# Designing a minibinder against a MarR family regulator

This site sets nonpolar side chains on strands and loops beside polar and charged ones on helices. A binder must cover the greasy surface while finding partners for any polar groups it takes out of water. The target is a MarR family winged helix-turn-helix transcriptional regulator from Motilimonas, and the binder has 76 residues.

Target sequence: MAQRMLSHLIQRQHQLIDEKMSQLARARGCDMTLAQRTVFNLASQQIITLSELAQYLTISRQAVQKTVAVLVEKKWVKLVPHPDNRAAKVVIITEQGQMVRQQQQQVVREVELNLYQQLGEDKAKLLQQLLNEEWQIDNIG

Starting binder: MNAAEGRRALRAHRRRAAELEASGDGGTPAEWKQLLDQVHRVIRLLDSDDEDLRDRLNALHHRVAEKWAEAEERAR

All structures and binding outcomes here are predicted by computer, not measured. Each trial alters the template, meaning the best design so far, and changes carry forward only if they improve on it. Binder position 36 lies in helix 2, position 76 in the terminal loop, and all other changed positions in helix 3.

## Trial 1: L36F, N58E, A65F

Do L36F, N58E and A65F reduce the binder's affinity for the target?

Result: No, predicted affinity increases, and this becomes the template.

Binder Ala65 only grazes target Ile47 and Ile92, whereas Phe65 packs against both, plus Val80, Pro83 and Val90. Binder Phe36 keeps leucine's contact with target Pro83 and adds Ile47. The pose shifts, and binder Glu58 loses asparagine's hold on target Gln45. Covering the nonpolar patch probably outweighs that loss, though no change is tested alone.

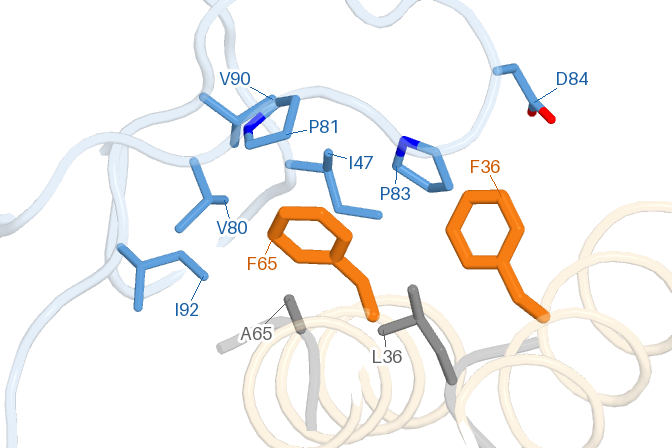
A65F and L36F near target Ile47, Pro83 and Ile92, with old side chains gray, new ones orange and target residues blue. Here and below, any dashes link polar atoms that lie close in one sampled model; some don't hold up in repeat predictions, and the text doesn't count them.

## Trial 2: D55N, H62N

Do D55N and H62N affect how the binder binds the target?

Result: They seem to: predicted binding weakens.

In a shifted pose, binder Asn55 hydrogen-bonds to target Arg101 and Gln105, where aspartate had no steady partner. Binder His62 bonded to the backbone of target Ala43 and packed against Ser44, Gln46 and Ile47; Asn62 instead meets Ile92 and the Ile93 backbone. The smaller amide may fill this space less well.

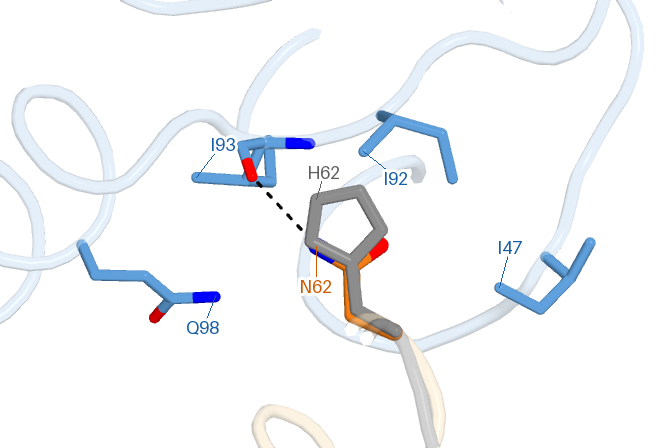
H62N, with the binders overlaid, near target Ile47, Ile92 and Ile93.

## Trial 3: H62D, E66I

Assume H62D and E66I are introduced. Is binding predicted to drop?

Result: Yes, it is predicted to drop sharply.

No reliable pose emerges, so the new contacts are unknown. Binder Glu66 only brushed target Ile92, making the loss of His62 the likelier cause. Aspartate would be expected to repel the backbone carbonyls to which histidine can donate a hydrogen bond.

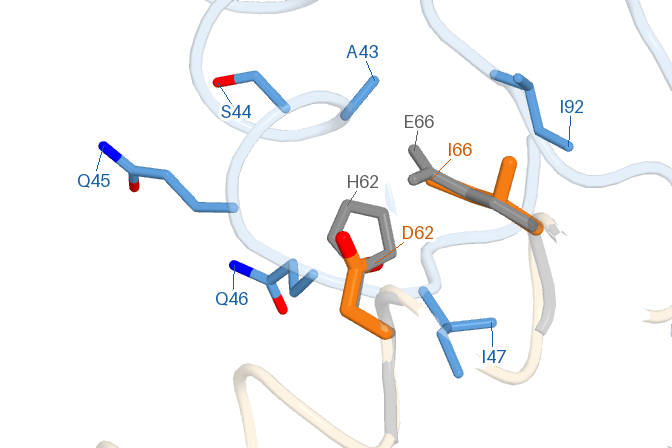
H62D and E66I, overlaid on the template's pose, near target Ala43, Ile47 and Ile92.

## Trial 4: F36I, F65Y, W68D

Is the F36I, F65Y, W68D variant worth pursuing for binding?

Result: No, it is predicted to bind far worse.

All three original binder rings pack against target Pro83, and the variant finds no convincing placement. The changes remove two rings, add a hydroxyl to the third and introduce a charge. Any of these could disrupt the nonpolar cluster.

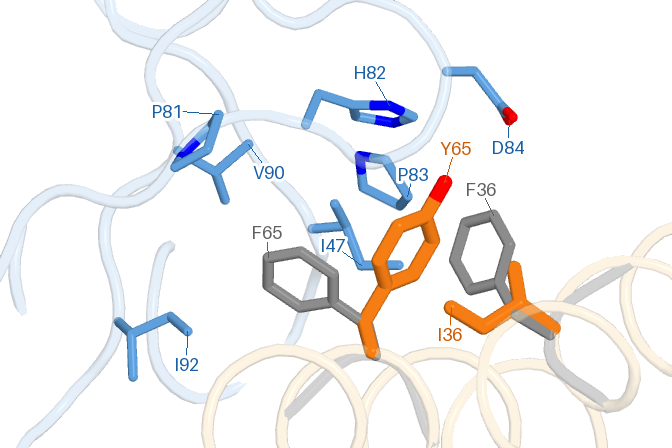
F65Y and F36I, overlaid on the template's pose, near target Ile47, Pro83 and Val90.

## Trial 5: W68I, A69M

Do W68I and A69M reduce affinity for the target?

Result: Yes, predicted affinity falls steeply.

Binder Trp68 rests on target Pro83, and binder Ala69 on target Val80. The replacements are nonpolar, yet the model cannot place the variant confidently. Shape may be the issue: isoleucine lacks a flat face for proline, and methionine needs more room than alanine.

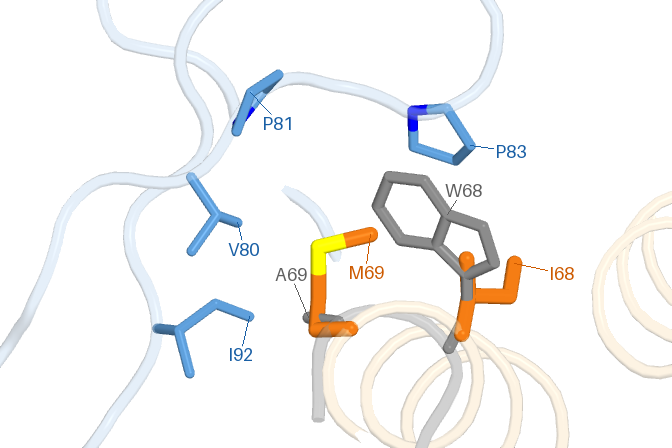
W68I and A69M near target Val80 and Pro83.

## Trial 6: F36Y, F65L

Do F36Y and F65L affect binding to the target?

Result: They don't appear to; predicted binding is about level, and the template stays.

Binder Tyr36 loses target Pro83 and only skims Ile47. Binder Leu65 keeps target Ile47, Pro83 and Val90 but gives up Val80 and Ile92. As the pose shifts, binder Asp55 gains a salt bridge to target Arg101 and a hydrogen bond to Gln105, perhaps offsetting the thinner packing.

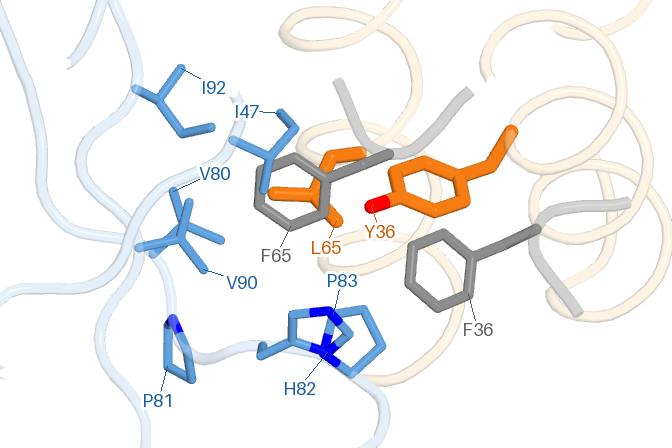
F65L and F36Y near target Ile47, Val80, Pro83 and Ile92.

## Trial 7: D55N, H61R

Assume D55N and H61R are introduced. Is binding predicted to drop?

Result: No, it is predicted to rise greatly, and this becomes the template.

Binder Arg61 keeps histidine's packing against target Ile47, and its long, donor-rich side chain adds a hydrogen bond to the Gln45 backbone. Previously unpaired, binder position 55 now bonds to target Arg101 and Gln105. The pose shifts, pairing binder Glu51 with target Arg109 and drawing binder Phe36 off target Pro83.

Asn55 makes the same bonds in trial 2, so the contrast probably comes from gaining Arg61, keeping His62, or both.

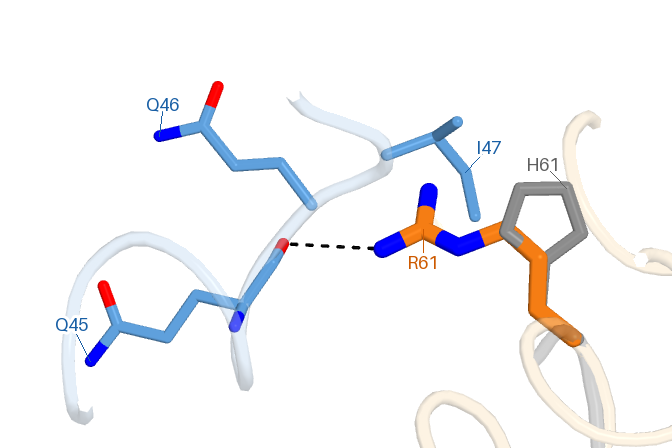
H61R, with the binders overlaid, near target Gln45, Gln46 and Ile47.

## Trial 8: F36L, A69W, E73Q

Is the F36L, A69W, E73Q variant worth pursuing for binding?

Result: No, its predicted binding is much poorer.

In the template, binder Phe36 touches target Ile47, binder Ala69 touches target Pro83, and binder Glu73 forms a salt bridge with target Arg86. The variant has no dependable pose. Tryptophan may crowd the proline loop, while glutamine removes the charge pairing.

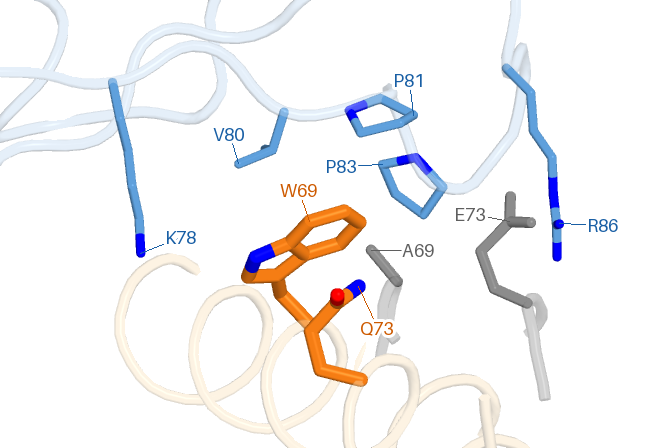
A69W and E73Q near target Val80, Pro83 and Arg86.

## Trial 9: F36M, E58N

Do F36M and E58N reduce affinity for the target?

Result: Yes, computed affinity decreases greatly.

Binder Met36 leaves target Ile47 and scarcely reaches Pro83. Binder Asn58 still packs against target Gln45 but loses glutamate's salt bridge to Arg101, plausibly because it is shorter. Binder Glu51 and Asn55 also lose their contacts with target Gln105.

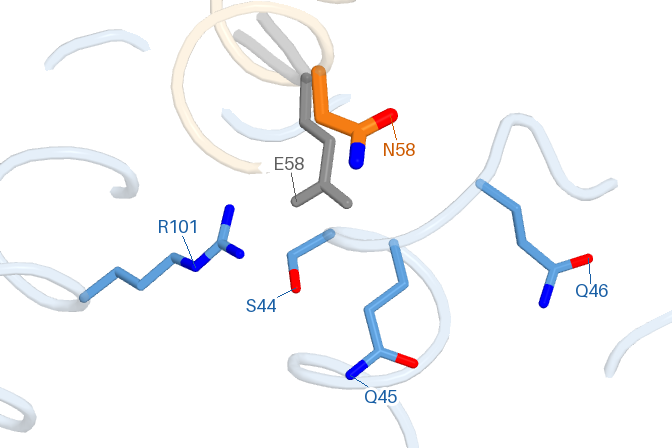
E58N near target Gln45 and Arg101.

## Trial 10: E51S, R76Y

Do E51S and R76Y affect binding to the target?

Result: They seem to: modelled binding weakens.

Binder Glu51 packs against target Gln105 and pairs with Arg109, while the short Ser51 holds neither. Replacing binder Arg76 removes a like charge near target Arg86, but tyrosine makes little contact there. The lost glutamate probably costs more than that relief gains.

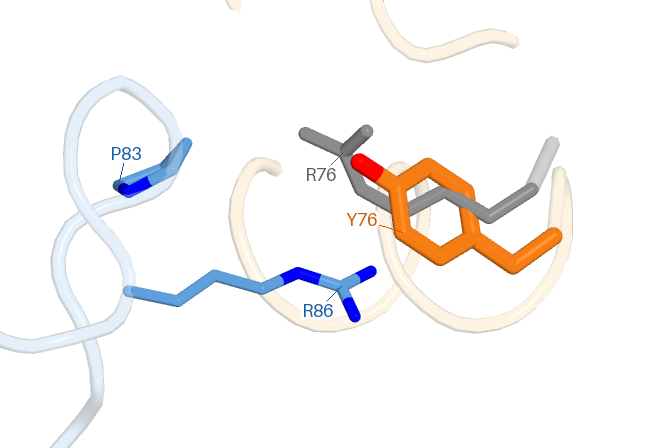
R76Y near target Pro83 and Arg86.

## Trial 11: F36M, E66H

Assume F36M and E66H are introduced. Is binding predicted to drop?

Result: Yes, a large drop is predicted.

In this template binder Glu66 forms a salt bridge with target Lys78. The largely neutral His66 lies against target Ile92 instead, and binder Met36 trades target Ile47 for Pro83. The pose shifts, separating binder Asn55 from target Arg101. Because F36M also appears in trial 9, the lost salt bridge may be only part of the explanation.

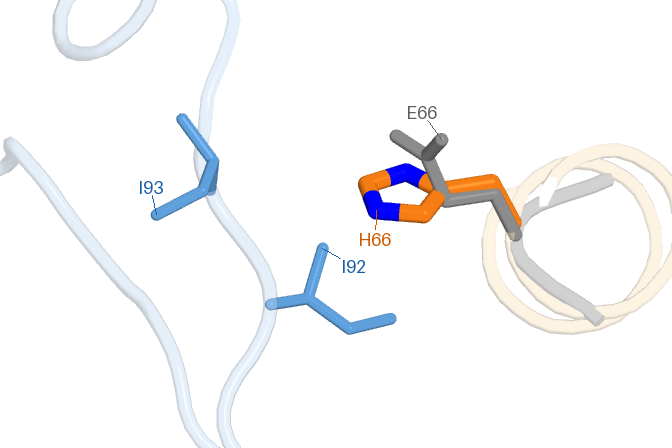
E66H, with the binders overlaid, near target Ile92 and Ile93.

## Trial 12: R61L, E66Q

Is the R61L, E66Q variant worth pursuing for binding?

Result: No, it is expected to bind far more weakly.

Binder Leu61 still packs against target Ile47 but cannot donate arginine's hydrogen bond to Gln45. Binder Gln66 loses target Lys78 and only brushes Ile92 and Ile93. With both polar anchors gone, the pose shifts, which suggests that they help position helix 3.

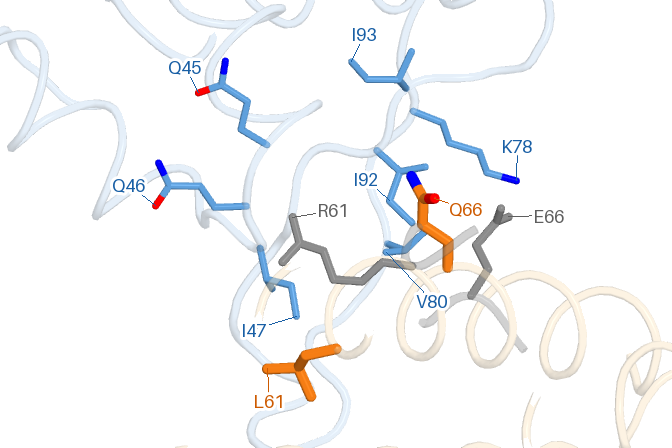
E66Q and R61L near target Gln45, Ile47 and Lys78.

## Trial 13: E58Q, A59L

Do E58Q and A59L reduce affinity for the target?

Result: No, predicted affinity increases, and this becomes the template.

Binder Gln58 keeps glutamate's length and its packing against target Gln45, with a hydrogen bond replacing the salt bridge to Arg101. Reach may therefore matter more than charge here. Binder Leu59 meets target Gln98 as alanine did, but offers more surface. Binder Arg63 also gains bonds to the backbone of target Ile93 and Thr94. Neither change can be credited alone.

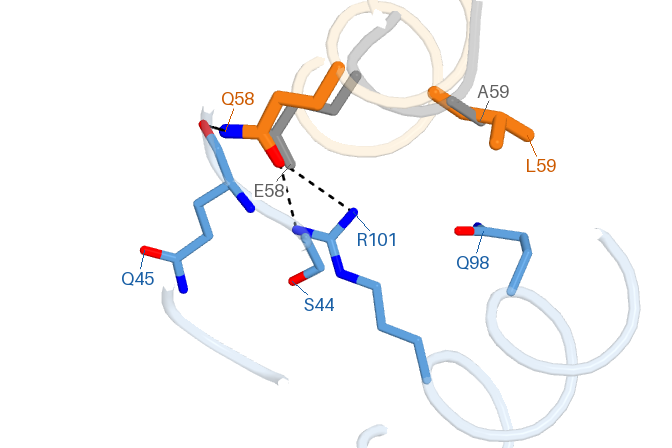
E58Q and A59L near target Gln45, Gln98 and Arg101.

## Trial 14: N55S, A69M, E73D

Do N55S, A69M and E73D affect binding to the target?

Result: They seem to: predicted binding weakens drastically.

No trustworthy pose is found. Serine may be too short to replace binder Asn55 at target Arg101 and Gln105, and aspartate too short for binder Glu73's salt bridge to target Arg86. Methionine again adds bulk at binder position 69, now beside target Pro83.

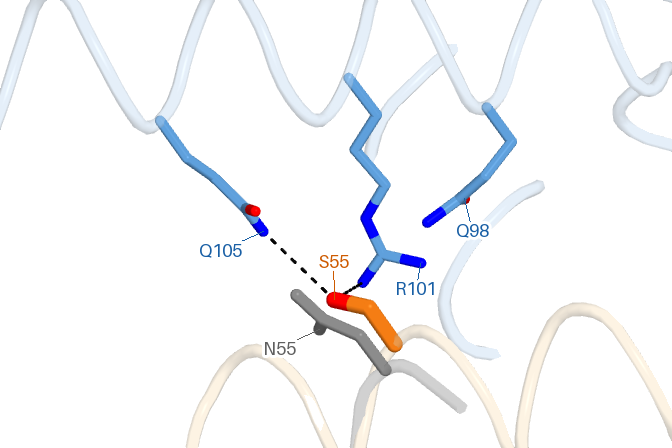
N55S near target Gln98, Arg101 and Gln105.

## Trial 15: L59K, F65L, E66A

Assume L59K, F65L and E66A are introduced. Is binding predicted to drop?

Result: Yes, it is predicted to fall a long way.

Binder Lys59 retains leucine's contact with target Gln98, but Leu65 loses target Ile47, His82 and Val90, and binder Ala66 cannot form the salt bridge to target Lys78. Leu65 is tolerated in trial 6, so the cost may lie in the other changes or in the combination.

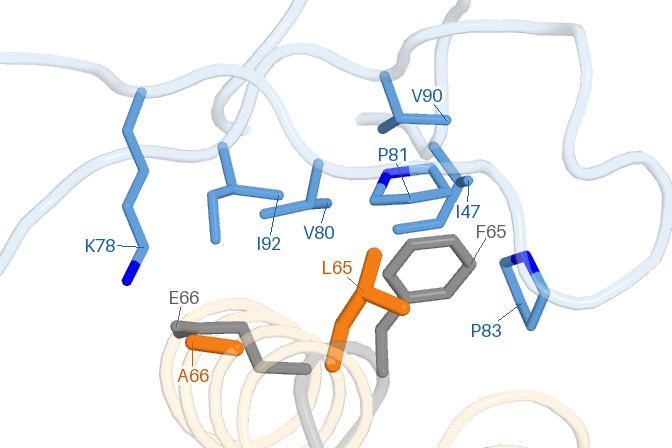
F65L and E66A near target Ile47, Lys78, Val90 and Ile92.

## Trial 16: E66F, E72Q

Is the E66F, E72Q variant worth pursuing for binding?

Result: No, it is predicted to bind worse.

Binder Phe66 packs against target Lys78 and Val80 but gives up the salt bridge and the Ile92 contact. Binder Gln72 touches target Pro83 just as glutamate does, while binder Arg63 loses its backbone bonds. A ring seems an inadequate substitute for the charge pair.

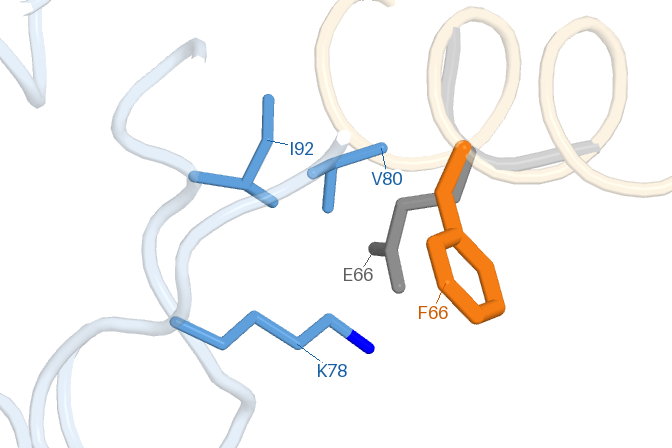
E66F near target Lys78, Val80 and Ile92.

## What this target wants from a binder

The best design comes from trial 13 and carries L36F, D55N, N58Q, A59L, H61R and A65F. It is predicted to bind far better than the starting binder, with a confidently modelled interface.

Final binder: MNAAEGRRALRAHRRRAAELEASGDGGTPAEWKQLFDQVHRVIRLLDSDDEDLRNRLQLLRHRVFEKWAEAEERAR

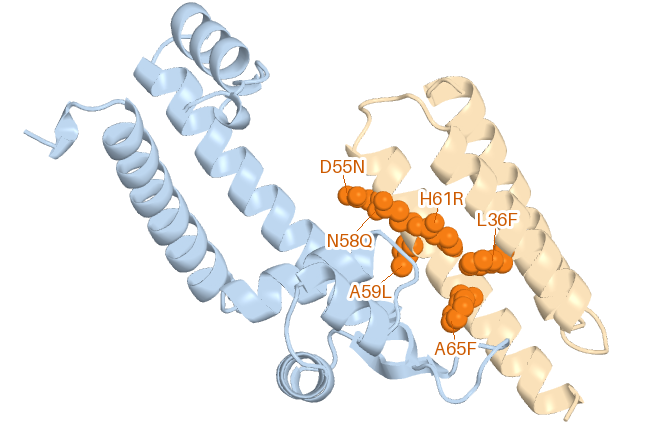
The final complex, with the target pale blue, the binder pale orange and side chains that differ from the start as orange spheres.

The predictions favor a nonpolar cluster: binder Phe65 across target Ile47, Val80, Pro83, Val90 and Ile92, flanked by binder Phe36 on target Ile47 and binder Trp68 on the Pro83 loop. Binder position 69 seems best kept small.

Around this cluster, they favor hydrogen bonds from binder Arg61, His62 and Arg63 to the target's backbone. Along the target's polar helix, binder Asn55 and Gln58 supply amides for Arg101, Leu59 covers target Gln98, and binder Glu51 reaches target Gln105. Binder Glu66 and Glu73 provide negative charges for target Lys78 and Arg86.

The predictions argue against bulk at binder position 69, replacing His62 or Trp68, removing the charge at 66, and shortening the polar side chains that reach the target. Because every trial combines changes, these preferences are inferences rather than single-residue findings.